The target was the regulatory protein RecX from Bifidobacteriaceae: MISVENFLRSHKPVNSSSGNKKSIKQVDTSKANDFDSCKEAALRILDYAARSSYDLKNRLLIKGYEENTVDTVVNRLEELHLIDDKRYIQTFIQSCASRMLGEHATRVELQRKGIPLTVSSPLLQEARENGVFEEAAWQLGRKVASRTRNLDLLVRKRRFFSAGARKGHDLSVIKEIYEELFTNNEE

The starting design was a minibinder of 63 residues: MLTEEQFERFYYIMQRRLYRLYRQGASEEEKERVVERVIAKGREAERDPAKAEEILRRLEAEN

Backbone model:
């Protein structure tokens, strides 16, 4: 078993803003199968930002590394816990919820990140069961209620429901929040 | 005024159209135009309830 320290021995971290949007430099074809070259490219990508194994693999393939070499490097990074897809996805779900996105919109964003449904669905289910998306919907409701408090009720309803649809929330949840935050005046 | 069923149908029309655009990677401008169009049709239906069902059926048929 290789240690993290041995794996990192030759790596030089990237510590500058030079990691901004730059054109992707293709690897020399003589190095497309070179484990050490691919390893260094992967580590430089990770110095810039946390990545899923799927995003990292795609970036290495785009650079021109051969698929078997990429798979070997990525598997080693997972074994050494230098990438952690579960933690990445959980953090991504929380980021979506902080933008008040519902579960469906979050699922679509994970798919656009190249993460398979078989991997993302259980974690989305955990987040749903923990109330993550319900809390995001309540946050949206409170925001819209505050911003529209001087408006006619019909206008407030239209604004809130369109925001709920745009953010990907279930209609049943939006209706519940609407009744509690906009119409809960005792009759 | 729209019935509760008619209002809910506008909500589902908006969500269905937005989700299609999300899957296609559409721009924020394209998504905004869809939202504005569905809202405008909802307001038209509210101003003329006699035409609300026709408006909804047309939107649902256009998919």
């Amino acid at each position: 078993m290789i240690s993290v320290e041995n794996f990192l021995r030759s790596h030089k971290p990237v510590n500058s803003s030079s990691g901004n949007k730059k054109s992707i430099k293709q690897v020399d074809t003589s190095k497309a199968n070179d484990f050490d070259s691919c390893k260094e490219a992967a580590l430089r990508i990770l110095d810039y930002a946390a990545r899923s194994s799927y995003d990292l693999k795609n970036r290495l393939l785009i650079k021109g590394y051969e698929e078997n070499t990429v798979d070997t490097v990525v598997n080693r990074l997972e074994e050494l816990h230098l990438i952690d897809d579960k933690r990445y996805i959980q953090t991504f779900i929380q980021s979506c919820a902080s933008r008040m996105l519902g579960e469906h919109a979050t699922r679509v964003e994970l798919q656009r990140k190249g993460i398979p449904l078989t991997v993302s669905s259980p974690l989305l289910q955990e987040a749903r069961e923990n109330g993550v998306f319900e809390e995001a919907a309540w946050q949206l409701g409170r925001k819209v209620a505050s911003r529209t408090r001087n408006l006619d009720l019909l206008v407030r309803k239209r604004r809130f429901f369109s925001a709920g649809a745009r953010k990907g929330h279930d209609l049943s949840v939006i209706k519940e929040i609407y009744e509690e935050l906009f119409t809960n005046n005792e009759e | 005024m729209l019935t509760e069923e008619q209002f809910e149908r506008f909500y589902y029309i908006m969500q269905r159209r937005l989700y299609r655009l999300y899957r296609q990677g559409a721009s924020e401008e394209e998504k905004e135009r869809v939202v504005e169009r569905v809202i405008a049709k909802g307001r038209e239906a509210e101003r003329d309830p006699a035409k609300a069902e026709e408006i909804l059926r047309r939107l649902e048929a256009e998919n």

The site on RecX was mostly helical. One stretch ran from His104 to Arg112, and another from Leu154 to Lys175, interrupted by a loop at Gly168, His169 and Asp170. It was rich in lysine and arginine, with nonpolar patches around Val108, Phe161, Ala165 and Leu171. The binder lay against it mainly through its first helix, with some contacts from the second. Below, residues numbered above 100 belong to the target, and all others to the binder.

All structures and outcomes described here are computer predictions, and none was measured. Each round began from the best design so far and was judged against it.

## Round 1: V35S

Val35, in the binder's second helix, only grazed the target's Arg166. Replacing it with serine was predicted to boost binding greatly, and the mutation was kept.

Ser35 made the same glancing contact. The gains appeared elsewhere: the binder's Glu4 formed a salt bridge with Lys175, and Tyr22 settled against Leu101 and Glu109. The smaller, polar side chain may have let the binder sit differently, but its own contacts did not explain so large an effect.

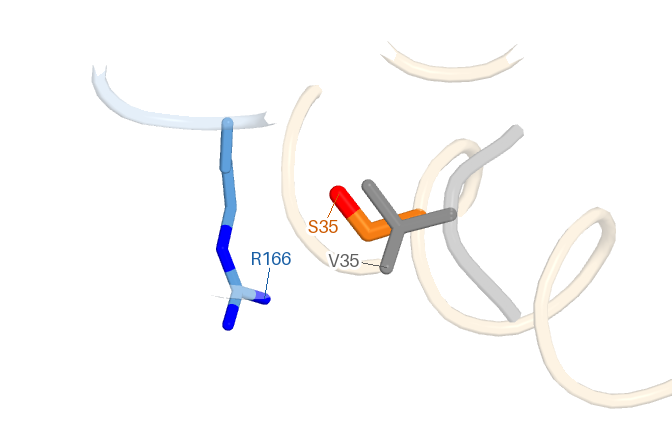
V35S beside the target's Arg166, with the old side chain in gray, the new one in orange and target residues in blue. These views use one predicted model apiece and draw its polar contacts as dashes; the text follows the consensus of the predictions, so the two can differ.

## Round 2: Y11R/Q24L

Both mutations fell in the first helix. Tyr11 lay against the target's Phe161, Gly164, Ala165, Leu171 and Ile174 and hydrogen-bonded to the backbone of Gly164 and His169, while Gln24 just brushed Arg112. Together, the mutations were predicted to be severely deleterious, and both were dropped.

The variant could not be placed reliably on the target. Tyr11 had far more contact to lose, which made it the likelier cause, although this round could not separate the two changes.

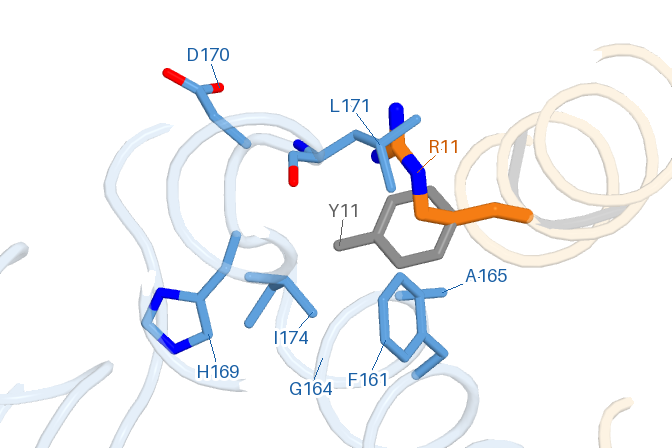
Y11R, laid onto the earlier design's pose, with the target's Phe161, Ala165, His169 and Leu171.

## Round 3: M14L

Met14, in the first helix, rested on the target's Ala165. Leucine in its place was predicted to weaken binding, so methionine stayed.

Leu14 touched both Ser162 and Ala165, but farther along the helix Tyr22 lost contact with Leu101. Methionine is unbranched and flexible, and a bulkier shape close to the backbone may have fitted less well against the target helix.

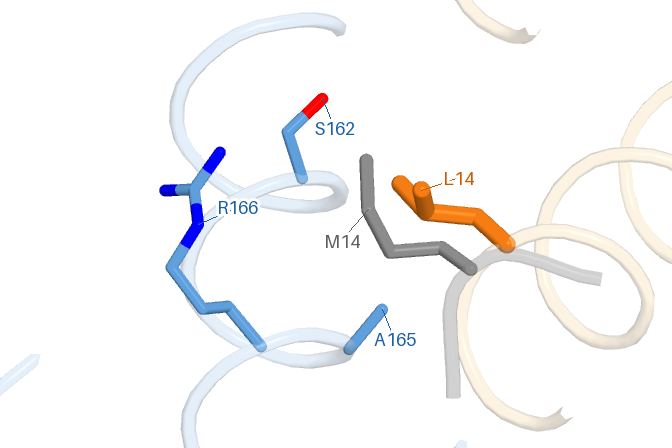
M14L near the target's Ser162, Ala165 and Arg166.

## Round 4: Y22K

Tyr22, late in the first helix, covered the target's Leu101, Ala105, Val108 and Glu109 and hydrogen-bonded to the backbone of Arg166. The change to lysine was predicted to destabilize the complex and was not kept.

Lys22 still touched Val108 and Glu109, formed a salt bridge with the latter, and made a backbone hydrogen bond to Arg112. However, it gave up Leu101, Ala105 and Arg166, and the binder's Tyr11 and Ile39 lost contact with Ile174 and Ser162, respectively. The new charge pair apparently did not make up for the looser fit.

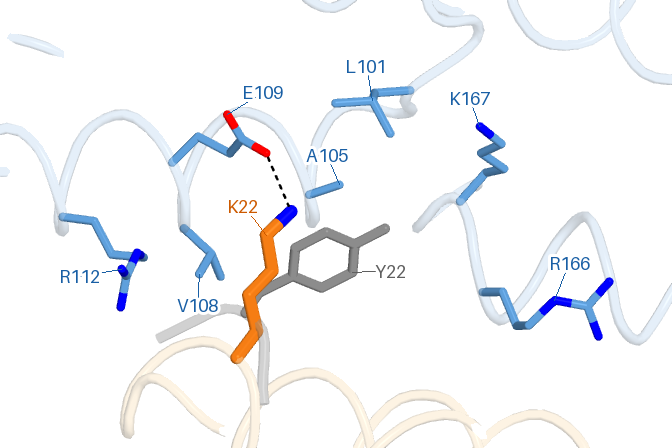
Y22K with the target's Leu101, Ala105, Val108, Glu109 and Arg166.

## Round 5: Y11R

Arginine was now tried alone in place of Tyr11, whose ring sat among the target's Phe161, Ala165, Leu171 and Ile174. The mutation was predicted to be very harmful and was discarded.

Again no dependable binding arrangement emerged, so Y11R was sufficient for a loss like that in round 2. Arginine can donate hydrogen bonds, but it probably could not replace an aromatic ring in this largely nonpolar pocket, and it brought positive charge to an already basic site.

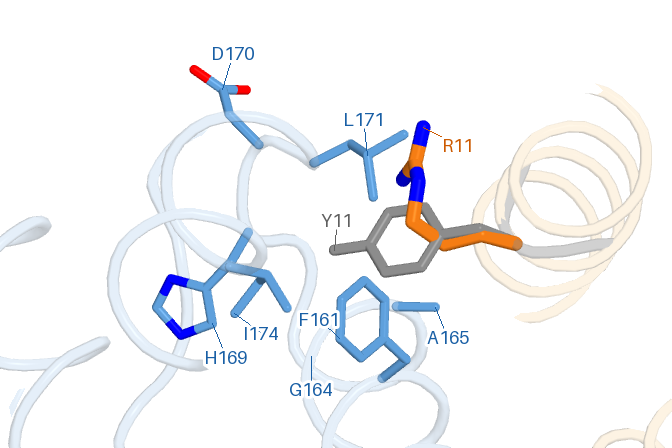
Y11R, superimposed on the earlier design's pose, among the target's Phe161, Gly164, Ala165, Leu171 and Ile174.

## Round 6: M14F/R43E

Met14 contacted the target's Ala165, while Arg43, in the second helix, lay against Arg158, placing like charges close together. This pair of mutations was predicted to diminish binding, and the best design so far was unchanged.

Phe14 touched Ser162 and Ala165, and Glu43 touched Arg158 without forming a salt bridge. The binder's Gln15 and Tyr19 gained hydrogen bonds to the target backbone, but Tyr11 lost Ile174, and Tyr22 lost Leu101 and its bond to Arg166. The resemblance to round 3 suggested a poor fit at position 14, though either mutation could have contributed.

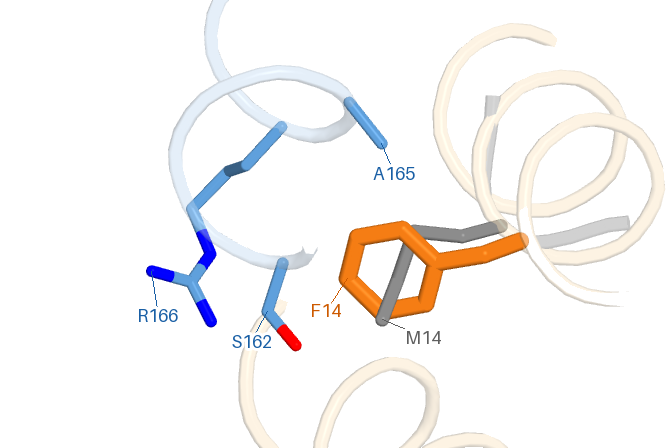
M14F beside the target's Ser162, Ala165 and Arg166.

## Round 7: Y11N

Tyr11, which combined nonpolar contacts with hydrogen bonds to the backbone of the target's Gly164 and His169, was changed to asparagine. This was predicted to weaken binding drastically, and tyrosine was retained.

The variant had no convincing placement on RecX. Asparagine is uncharged, so repulsion could not be the whole story at this position. It was probably too short and polar to fill the pocket.

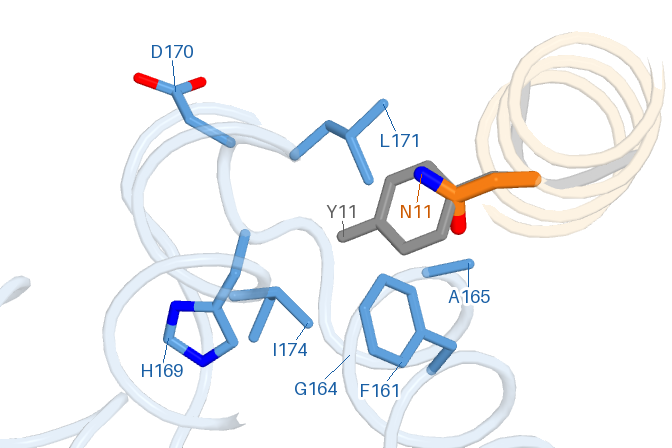
Y11N, laid onto the earlier design's pose, near the target's Phe161, Gly164, His169 and Leu171.

## Round 8: E8S

Glu8, in the first helix, leaned on the target's Leu171 and formed a salt bridge with Lys175. Serine here was predicted to be highly deleterious and was set aside.

The modelled complex was too uncertain for new contacts to be read. Glutamate had offered both methylene groups for the leucine and a negative charge for the lysine. Serine lacks that reach and charge, which plausibly accounted for the loss.

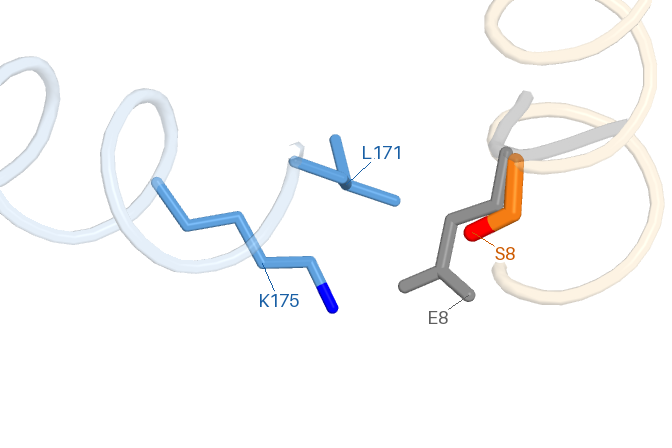
E8S, superimposed on the earlier design's pose, with the target's Leu171 and Lys175.

## Round 9: R43E

Arg43, still pressed against the target's like-charged Arg158, was changed to glutamate on its own. The mutation was predicted to stabilize the complex and was carried forward with V35S.

Glu43 kept the contact with Arg158 and now formed a salt bridge to it, while the binder's Arg23 gained a backbone hydrogen bond to Arg112. Relief of charge repulsion was the likely benefit, helped by the new attraction. The result also pointed to M14F as the damaging mutation in round 6.

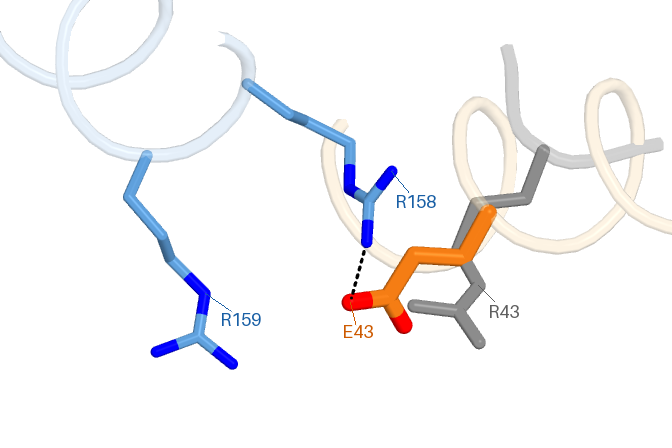
R43E next to the target's Arg158 and Arg159.

## Round 10: Y22Q/E43W

Tyr22 spanned the target surface from Leu101 to Glu109 and bonded to the backbone of Arg166, and Glu43 was paired with Arg158. Changing both was predicted to be beneficial, and the double mutant became the best design so far.

Gln22 touched Ala105 and Val108 and hydrogen-bonded to Glu109 and the backbone of Ala105, with a further backbone hydrogen bond to Arg112. Unlike lysine, it thus preserved contact with Ala105. Trp43 gave up the salt bridge but spread across Leu154, Val155 and Arg158, and the binder's Glu46 also reached Leu154. Either the new hydrogen bonds or the broader nonpolar contact could have helped, and neither mutation could be credited alone.

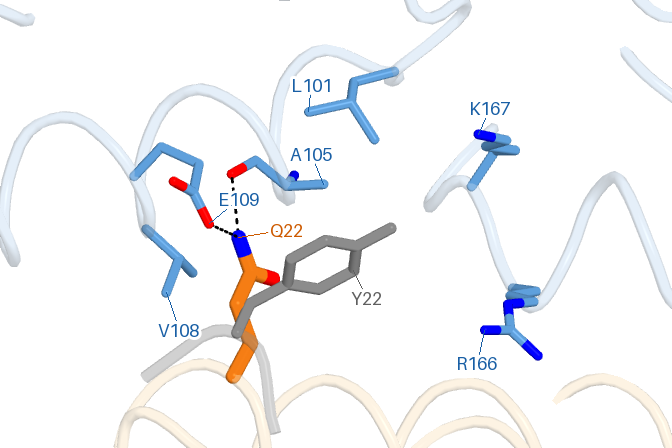
Y22Q with the target's Leu101, Ala105, Val108 and Glu109.

## Round 11: Y19M

Tyr19, in the first helix, lay on the target's His104, Ala105 and Gly168. Methionine at this position was predicted to strengthen binding and was adopted.

Met19 held those contacts and added Val108, while the binder's Gln15 came to rest on Gly168. A flexible, nonpolar chain probably followed this surface more closely than a rigid ring.

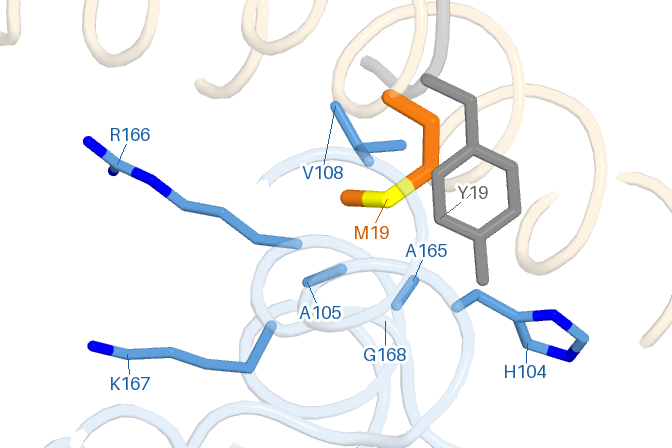
Y19M among the target's His104, Ala105, Val108 and Gly168.

## Round 12: Y11Q

Tyr11 still occupied its pocket, now hydrogen-bonding to the backbone of the target's Gly164, Ala165 and His169. Substituting glutamine was predicted to destabilize the complex markedly, so the mutation was dropped.

Gln11 touched only Phe161 and made none of those hydrogen bonds. More distant contacts also disappeared, including the salt bridge from the binder's Glu32 to Arg166. As with arginine and asparagine, a polar end group seemed no substitute for a ring that both filled the pocket and positioned a hydroxyl group.

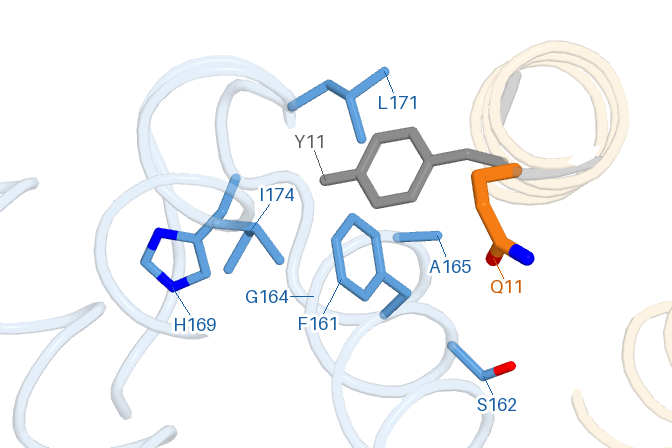
Y11Q near the target's Phe161, Gly164, Ala165, His169 and Leu171.

## Round 13: E32L

Glu32, in the second helix, formed a salt bridge with the target's Arg166. Leucine was predicted to be harmful here, and glutamate remained.

Leu32 made no lasting contact with RecX. The mutation appeared to remove a useful charge pair without finding a nonpolar surface in exchange.

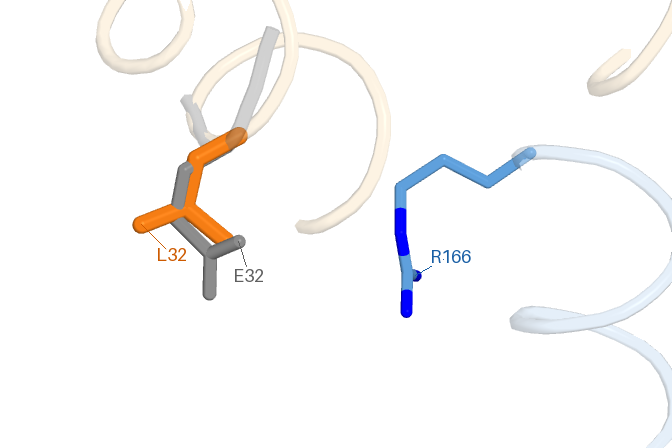
E32L beside the target's Arg166.

## Round 14: W43M

Trp43 covered the target's Leu154, Val155 and Arg158. A change to methionine was predicted to be essentially neutral, and the design kept its tryptophan.

Met43 touched only Arg158, and some contacts elsewhere were lost, although the binder's Met14 gained Ser162. The wider footprint of tryptophan therefore seemed dispensable. What the alternatives tried here had in common was that none carried arginine's positive charge.

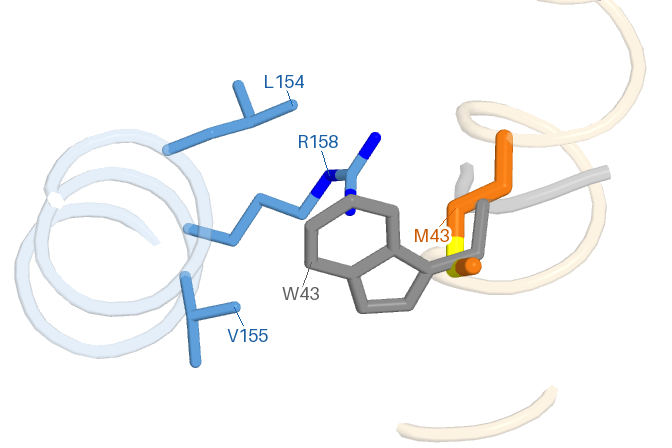
W43M with the target's Leu154, Val155 and Arg158.

## Round 15: F7Y

Phe7, early in the first helix, nestled against the target's Lys157, Arg158 and Phe161. Tyrosine was predicted to be harmless but offered no clear gain, so it was not adopted.

Tyr7 only skimmed Leu154, Lys157 and Arg158, while the binder's Glu8 added close contact with Lys175. The contacts did not clearly explain why this looser fit was tolerated.

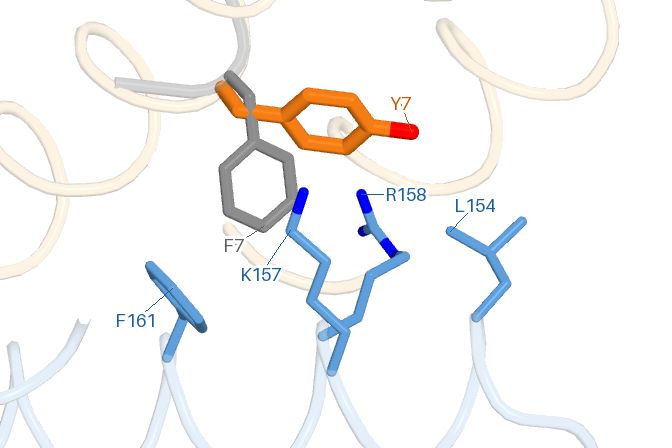
F7Y near the target's Leu154, Lys157, Arg158 and Phe161.

## The final design

The best design overall came from round 11 and differed from the start by Y19M/Y22Q/V35S/R43W. It was predicted to bind far more strongly than the starting design, and its interface was modelled with confidence.

Its sequence was: MLTEEQFERFYYIMQRRLMRLQRQGASEEEKERVSERVIAKGWEAERDPAKAEEILRRLEAEN

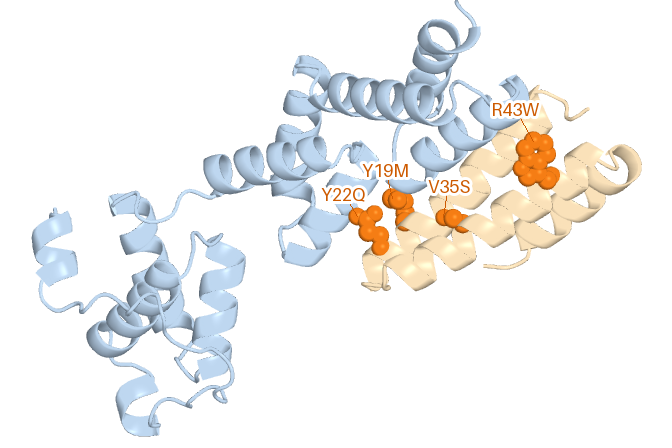
The final complex, with the target in pale blue, the binder in pale orange and the side chains that differ from the start as orange spheres.

## What the target wants from a binder

The predictions favored a first helix anchored by Tyr11, with its ring among the target's Phe161, Ala165, Leu171 and Ile174 and its hydrogen bonds directed at the nearby backbone. Along the same helix, they favored flexible methionines at position 14, against Ala165, and at position 19, against His104, Ala105 and Val108. Either phenylalanine or tyrosine served at position 7. Glutamine at position 22 could hydrogen-bond to Ala105 and Glu109, although it was tested only together with Trp43.

Around this core, the predictions favored acidic partners for the target's basic residues, notably Glu8 for Lys175 and Glu32 for Arg166. In the second helix, they preferred serine to valine at position 35, for unclear reasons, and accepted glutamate, tryptophan or methionine at position 43. They argued against arginine facing the target's Arg158, polar or charged replacements for Tyr11, leucine and probably phenylalanine at position 14, lysine at position 22, and removal of the glutamates at positions 8 and 32.